The target was CheW from Lachnospiraceae, an adaptor protein of bacterial chemotaxis. Its site combined a largely hydrophobic patch of strands with neighbouring loops and short helical stretches.

The CheW sequence: MAAIKHILFLIGKETYGVEVQYIKGIEKYEEFISIPNAPSYIEGIINLRGEVIPVFSLRQKFNMPKVEPTENTKLIIVKTGGIVIGLEVDAVKEIAEIAEEAIREAPFIIKGDKTKYIQSIANVEDGLCVILNIDGLLDEQEKADLEGLINQQ

The starting design, a 94-residue minibinder, met this site with helices 1 and 4: SLQKRLEMELFNRSYALMQRIFKDMGDTLERNGSISAEDVIAIAEGNGLPLTEEERAMVRKAENNPEFLIMAKLIVMMAVYRKNKEELRERLRQ

A model of the two together, with the target as the first chain:
């Protein structure tokens, strides 16, 4: 049985993780083309080797202050629900295998809570890591809207 | 190793802290039918998670977002992350 690896990355000073199964690649930050009337968490699009890929701002989705890109800014290319998106992150740390005993399910006790973005919380070398649920970043309507936007390009 | 045991100990404490805070948030929401930014701040600080001015401001700004509860939980998690790193650093100095 293959071990499950995660890509660890930074938004601000916090460590996040995504299971490698969702990852199609990691790219250097590239200036994107703005899309009029896009949702606030969509920064724009890029052309990656002929493929039009929307750039998803985790900072905007998480209601964090905006920052300017640096030489460490990366796009993590992920596939979810048949669409491909680029996640803008402040830096990529590493690829790590996280031991099962170091992972806890997201602490969602609140009735009616629809916290879709958080898969789990993990103990990693430098502290806590929030493991994201890639399939939960966009609801079905948001995925359909974004897919329609991409197909118009 | 001693460091790995300390890291796991602090992780377990941090997870338990999140559980307590989120439970209290859920109880408040259920009891009152709503939860405010000031409720979240009071609950976090009352459970021993002092928030920075920036973190408090983020919670207050999030109150007008339709997904306030999710945003508040994320802000609390960021604050717990900060506390965990601060405590780990302090414990390793000793």
């Amino acid at each position: 049985m293959a071990a499950i690896k995660h890509i660890l990355f930074l938004i601000g000073k916090e460590t996040y993780g995504v299971e490698v199964q969702y990852i199609k690649g990691i790219e250097k930050y590239e200036e994107f083309i703005s899309i009029p009337n896009a949702p606030s968490y969509i920064e724009g699009i890029i052309n990656l080797r002929g493929e039009v890929i929307p750039v998803f701002s985790l900072r905007q989705k998480f209601n964090m202050p905006k920052v300017e890109p640096t030489e460490n800014t990366k796009l993590i290319i992920v596939k979810t629900g048949g669409i491909v998106i680029g996640l803008e992150v402040d830096a990529v740390k590493e690829i790590a295998e996280i031991a099962e005993e170091a992972i806890r399910e997201a602490p969602f006790i609140i009735k009616g809570d629809k916290t879709k973005y958080i898969q789990s919380i993990a103990n990693v070398e430098d502290g806590l890591c929030v493991i994201l649920n890639i399939d939960g970043l966009l609801d079905e309507q948001e995925k359909a809207d974004l897919e329609g936007l991409i197909n118009q390009q | 190793s001693l460091q790995k045991r300390l890291e796991m100990e602090l992780f377990n404490r941090s997870y338990a802290l999140m559980q307590r805070i989120f439970k209290d948030m859920g109880d408040t929401l259920e009891r009152n039918g709503s939860i405010s930014a000031e409720d979240v701040i009071a609950i976090a600080e009352g459970n021993g998670l002092p928030l920075t001015e920036e973190e408090r401001a983020m919670v207050r700004k999030a109150e007008n977002n339709p997904e306030f509860l999710i945003m508040a939980k994320l802000i609390v998690m960021m604050a717990v992350y900060r506390k965990n790193k601060e405590e780990l650093r302090e414990r390793l100095r000793q």

Nothing was measured in the lab; structures and outcomes alike were computed predictions. Each mutant was made from, and compared with, the working design, meaning the best one up to that point.

F11A/L69I changed the binder's Phe11, which lay against CheW's Arg104, Ile121, Ala122, Asn123 and Leu128, and its Leu69, which touched CheW's Ile110 and Asp113. The mutant ranked far worse and could not be docked reliably. Losing a well-surrounded ring probably cost more than exchanging leucine for its isomer.

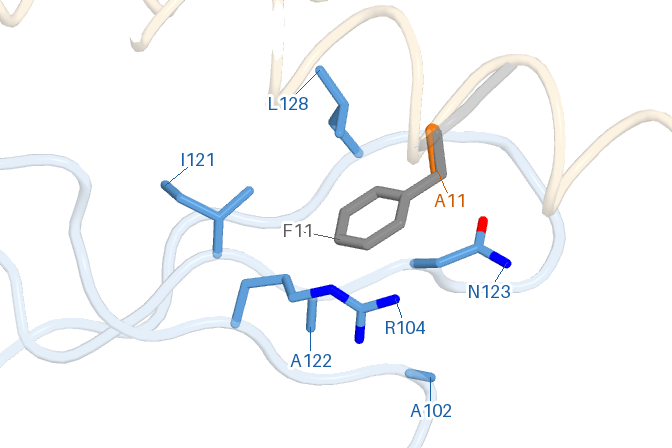
F11A laid onto the earlier pose, with the old side chain gray, the new one orange, and CheW residues including Arg104, Ile121 and Leu128 blue. These views use one predicted model apiece and draw its polar contacts as dashes; the description keeps to bonds found in a majority of the models.

E7N/F11A paired the same truncation with a change at Glu7, which only grazed CheW's Asn123 and Glu125. It ranked far lower, again without a dependable pose. Phe11's loss was common to both mutants and so the likelier cause.

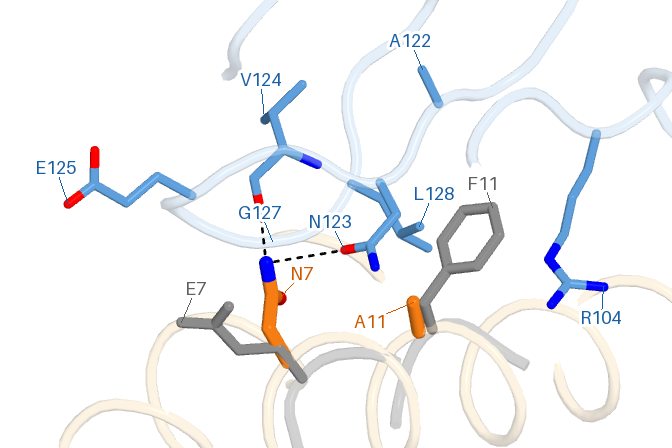
F11A and E7N near CheW's Arg104, Asn123, Glu125 and Leu128.

E7D/Q19M shortened that peripheral glutamate and replaced Gln19, which rested on CheW's Ile109. The pair was predicted to impair binding. Methionine would seem a reasonable partner for isoleucine, but with no trustworthy pose the contacts could not explain the result.

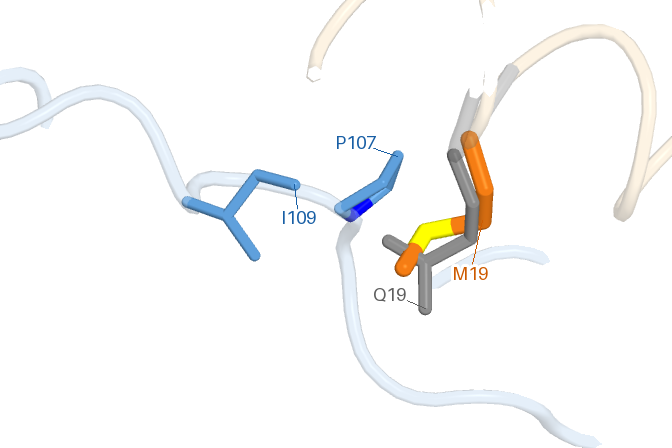
Q19M beside CheW's Pro107 and Ile109.

On helix 4, E67A/I70V altered Glu67, hydrogen-bonded to CheW's Tyr117, and Ile70, which leaned on that tyrosine and on Thr115. This ranked worse. Val70 kept both partners, whereas Ala67 made no lasting contact, and the binder's Lys73 left CheW's Phe108. The missing hydrogen bond, thinner packing or both may have been responsible.

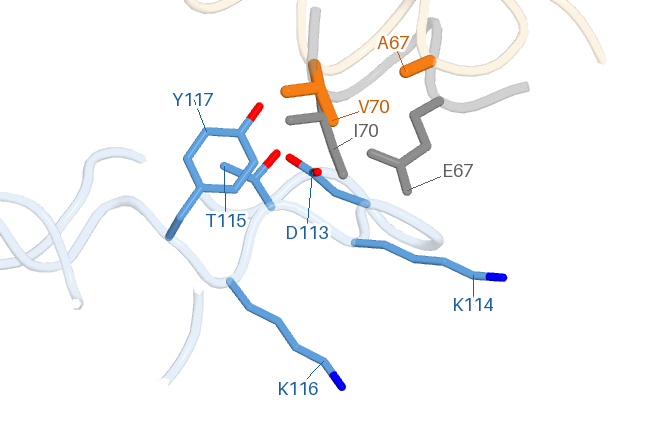
I70V and E67A opposite CheW's Thr115 and Tyr117.

M18F/K85E replaced Met18, which sat against CheW's Pro107, and Lys85, which brushed CheW's Lys13 and Asp126. The mutant ranked much lower, and its placement was uncertain. A rigid ring may not have fitted where methionine could flex, or the new negative charge may have been repelled by Asp126.

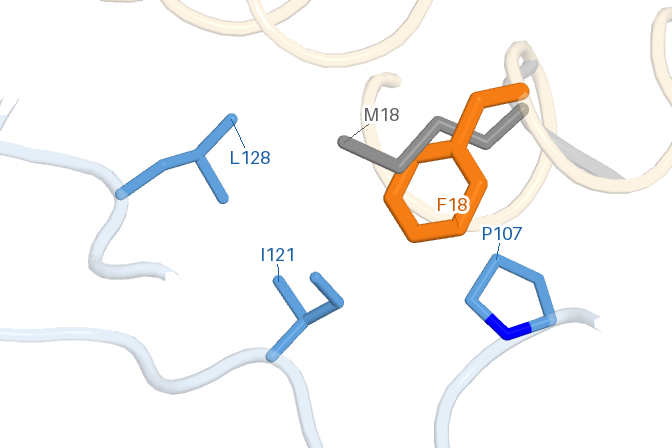
M18F laid onto the earlier pose, with CheW's Pro107, Ile121 and Leu128.

F11Y/L29Y added a hydroxyl to the Phe11 ring on the strand patch and enlarged Leu29, which scarcely reached CheW's Ile110. Binding was predicted to be severely impaired, and no convincing pose emerged. The patch perhaps had neither room nor a partner for the hydroxyl, although Tyr29 could have contributed.

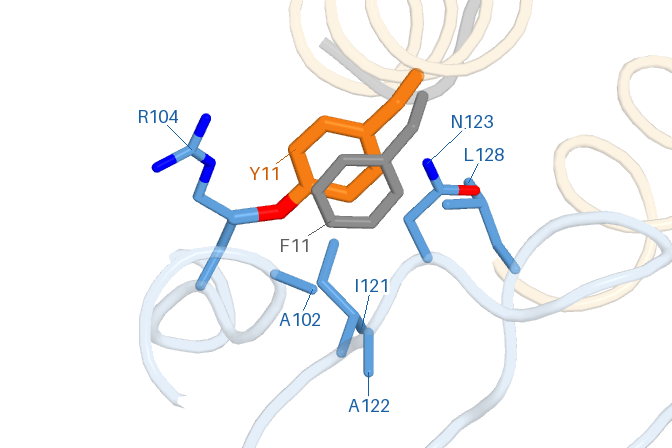
F11Y among CheW's Arg104, Ile121, Asn123 and Leu128.

F68Y/Y81F changed Phe68, which had no regular partner on the target, and Tyr81, which touched CheW's Lys13, Glu14 and Leu128 and hydrogen-bonded to Thr15 and the Lys13 backbone. It ranked better and became the working design. Tyr68 stayed out of contact, while Phe81 settled against CheW's Ile121, Leu128, Cys129 and Val130. Without its hydroxyl, the ring apparently gained enough hydrophobic burial to outweigh the lost bonds, though neither mutation was tested alone.

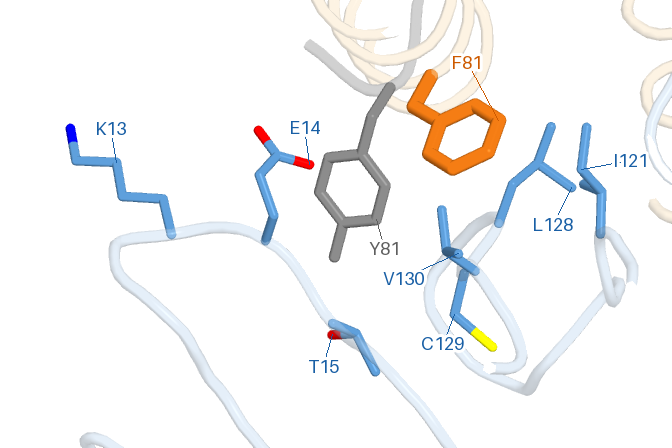
Y81F with CheW's Lys13, Thr15, Ile121, Leu128 and Val130.

Y15E/L29S replaced the marginal Leu29 along with Tyr15, which lay across CheW's Arg104 and Pro107 and hydrogen-bonded to the Glu105 backbone. The result ranked lower. Glu15 formed a salt bridge with Arg104 but gave up the other contacts, and Ser29 held onto nothing. The ion pair was probably a poor substitute for the ring's broad face.

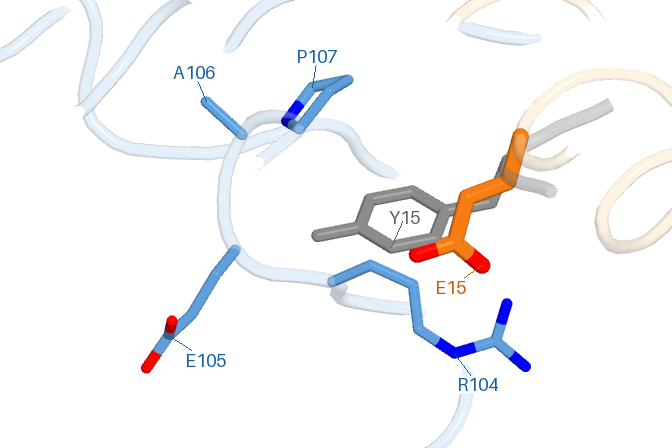
Y15E against CheW's Arg104 through Pro107.

Y15F/F81L removed the hydroxyl that bonded to CheW's Glu105 and exchanged the Phe81 ring on the strands for leucine. The ranking was essentially unchanged, and neither mutation was kept. Phe15 still covered CheW's Arg104 and Pro107, and Leu81 retained CheW's Leu128, Cys129 and Val130. At position 15, the ring seemed to matter more than the hydrogen bond.

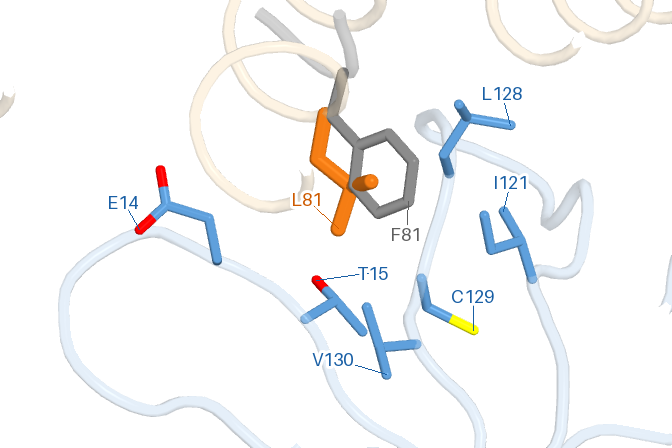
F81L near CheW's Ile121, Leu128, Cys129 and Val130.

S14D/K85P altered two fringe residues, Ser14 near CheW's Leu128 and Lys85 near CheW's Asp126. It was predicted to impair binding. Neither replacement engaged the target, and the binder's Phe11 lost CheW's Ala102 and Arg104. Proline and aspartate are both poor residues for the middle of a helix, so the damage may have been structural.

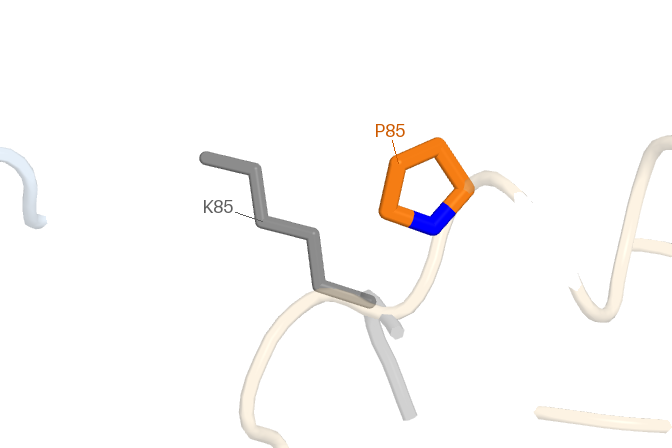
K85P, with the old binder laid onto the new pose and no CheW residue close enough to draw.

G26D/K73L changed Gly26, which just reached CheW's Ile110, and Lys73, which lay along CheW's Phe108 and Ile110 and formed a salt bridge with Asp113. This mutant ranked higher, and both mutations were carried forward. Asp26 now rested on CheW's Ile109, and Leu73 kept the hydrophobic contacts without the salt bridge. Leucine may have suited this greasy loop better, while replacing glycine added contact and could have steadied helix 1.

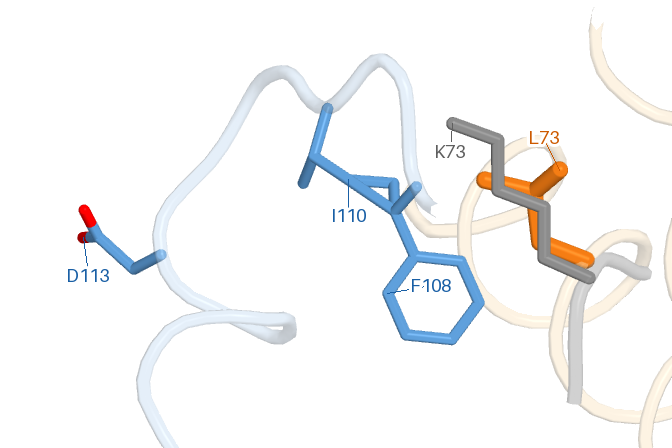
K73L beside CheW's Phe108, Ile110 and Asp113.

E7D/F11T revisited Glu7, at the edge by CheW's Asn123 and Asp126, and Phe11, whose partners now included CheW's Ala102. It ranked far worse. Thr11 hydrogen-bonded to Asn123 and touched CheW's Leu128 but left the rest of the patch uncovered, and the binder's Met8 lost CheW's Glu101 and Ala102. A small polar side chain seemed unable to stand in for the ring.

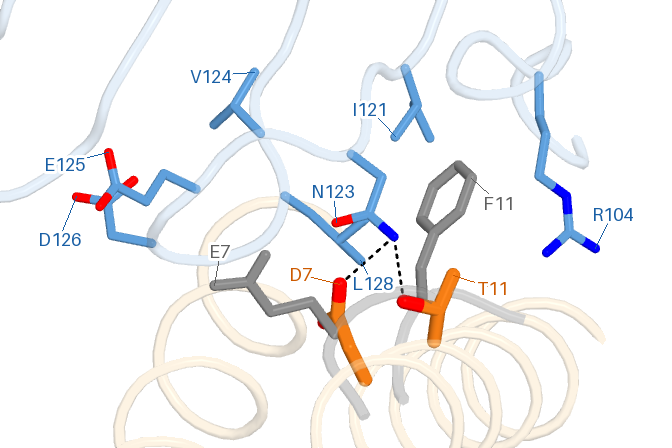
F11T and E7D with CheW's Arg104, Ile121, Asn123 and Leu128.

Y15L/F81V made two rings aliphatic: Tyr15, over CheW's Arg104 and Pro107, and Phe81, on the strands. A large impairment of binding was predicted. Leu15 kept those two partners and reached CheW's Ile121 but lost the backbone bond, while Val81 touched only CheW's Leu128. The binder's Asn12 also lost its hydrogen bond to Arg104. Shrinking both side chains probably loosened the two helices at once.

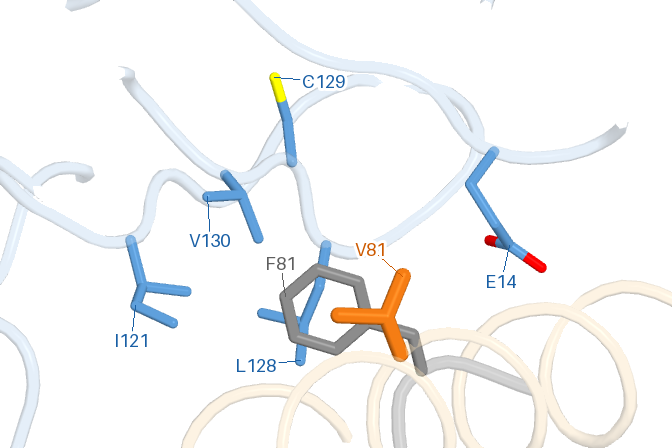
F81V facing CheW's Ile121, Leu128 and Val130.

L49F/E86R changed Leu49, in a loop, and Glu86, on helix 4, neither of which made sustained contact with CheW. The mutant ranked far better and became the working design. The new side chains did not engage the target either, but the pose shifted. The binder's Met18 reached CheW's Leu128 as Phe11 left it, and Asp26 hydrogen-bonded to the backbone of CheW's Lys111. Direct contacts did not explain the gain; altered packing or charge within the binder may have repositioned its helices.

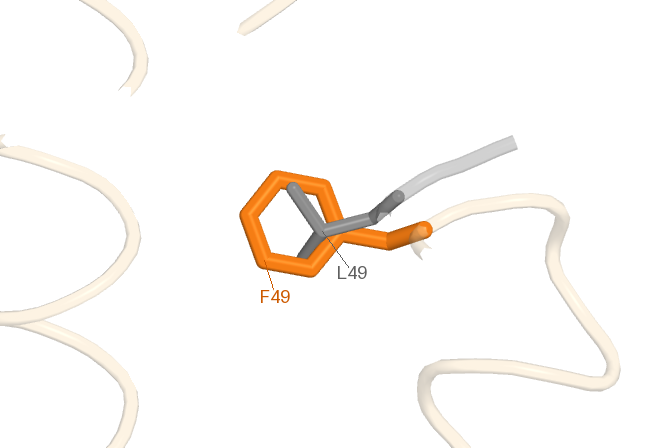
L49F, with no CheW residue near enough to draw.

Y15F/R82Q removed Tyr15's hydroxyl, still bonded to CheW's Glu105 backbone, and replaced Arg82, which now touched CheW's Lys13 and formed a salt bridge with Glu14. It ranked about the same and was not adopted. Phe15 lay on CheW's Arg104, Pro107 and Ile121, while Gln82 only skimmed the surface. Both polar interactions looked dispensable, or were offset by new packing.

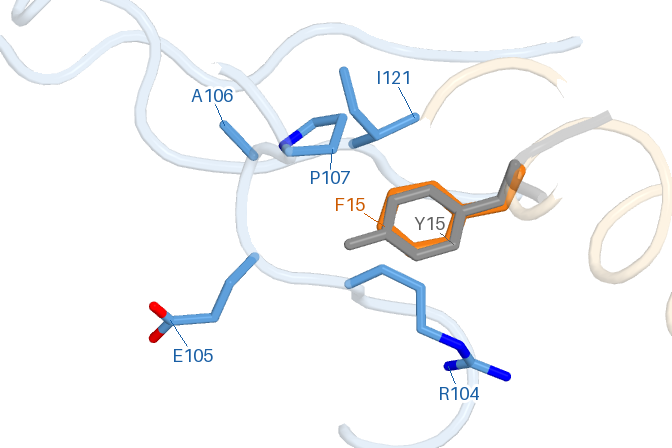
Y15F with CheW's Arg104, Glu105, Pro107 and Ile121.

D26L/E30W replaced Asp26, which touched CheW's Ile109 and Ile110 and bonded to the Lys111 backbone, and Glu30, which formed a salt bridge with that lysine. The mutant ranked far lower. Leu26 kept only Ile110, and Trp30 found no stable partner. The two acids had probably fastened this end of helix 1 in a way hydrophobic side chains could not.

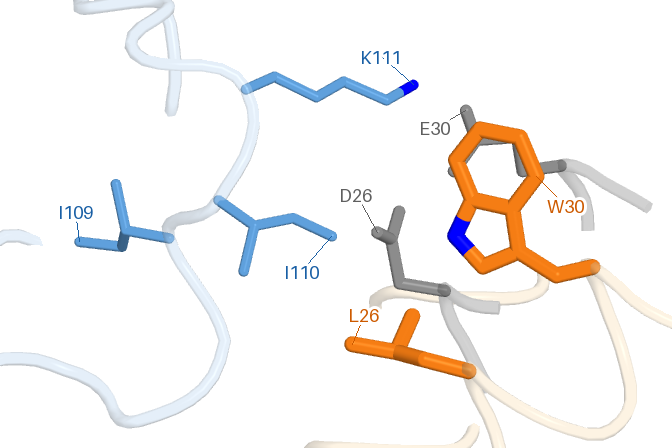
D26L and E30W along CheW's Ile109, Ile110 and Lys111.

F22L/F81A trimmed Phe22, which met CheW's Phe108, and Phe81, which now sat on CheW's Gly127 and Leu128. Predicted binding hardly changed, and the working design stood. Leu22 touched CheW's Pro107, Ala81 still reached Leu128, and the binder's Tyr15 and Met18 picked up CheW's Ile121. In the shifted pose, the Phe81 ring apparently contributed little that its neighbours could not make up.

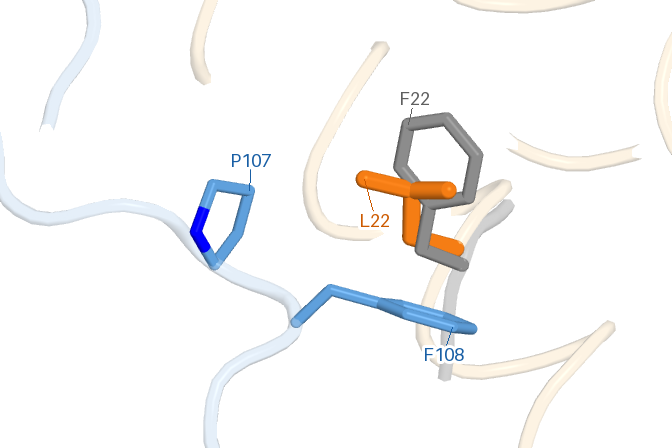
F22L beside CheW's Pro107 and Phe108.

The best design overall carried G26D/L49F/F68Y/K73L/Y81F/E86R, ranked far better than the start, and had a confidently predicted interface: SLQKRLEMELFNRSYALMQRIFKDMDDTLERNGSISAEDVIAIAEGNGFPLTEEERAMVRKAENNPEYLIMALLIVMMAVFRKNKRELRERLRQ

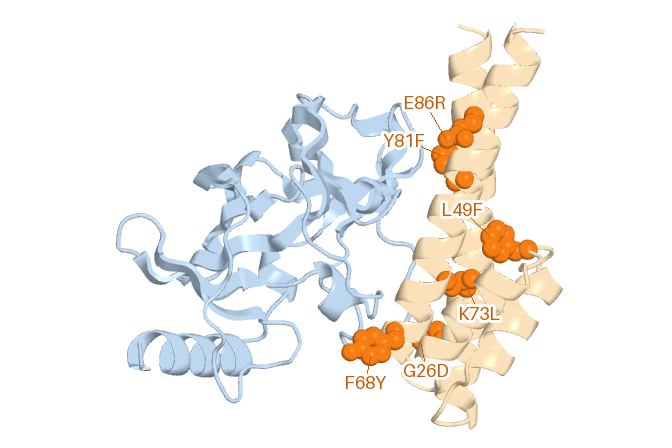
The final complex, with CheW pale blue, the binder pale orange, and side chains that differ from the start as orange spheres.

The predictions favored a hydrophobic centre with polar fastenings at its edge, although mutations always came in pairs, so individual roles remained inferences. On helix 1, they favored phenylalanine at 11 against CheW's Arg104 and Ile121, an aromatic ring at 15 over CheW's Pro107, methionine over phenylalanine at 18, and acids at 26 and 30 facing CheW's Lys111. On helix 4, the preferred design kept Glu67 bonded to CheW's Tyr117, with nonpolar side chains at 70, 71, 74 and 78 covering CheW's Phe62, Phe108 and Val130; of those four positions, only 70 was varied. Position 81 did best as a nonpolar residue, and its size mattered little in the final pose. Changes to avoid were small or hydroxylated residues at 11, loss of the ring at 15, hydrophobic replacement of the acid pair, and proline within helix 4. Positions outside the interface also deserved attention, since the pair at 49 and 86 brought a large predicted gain without steadily touching CheW.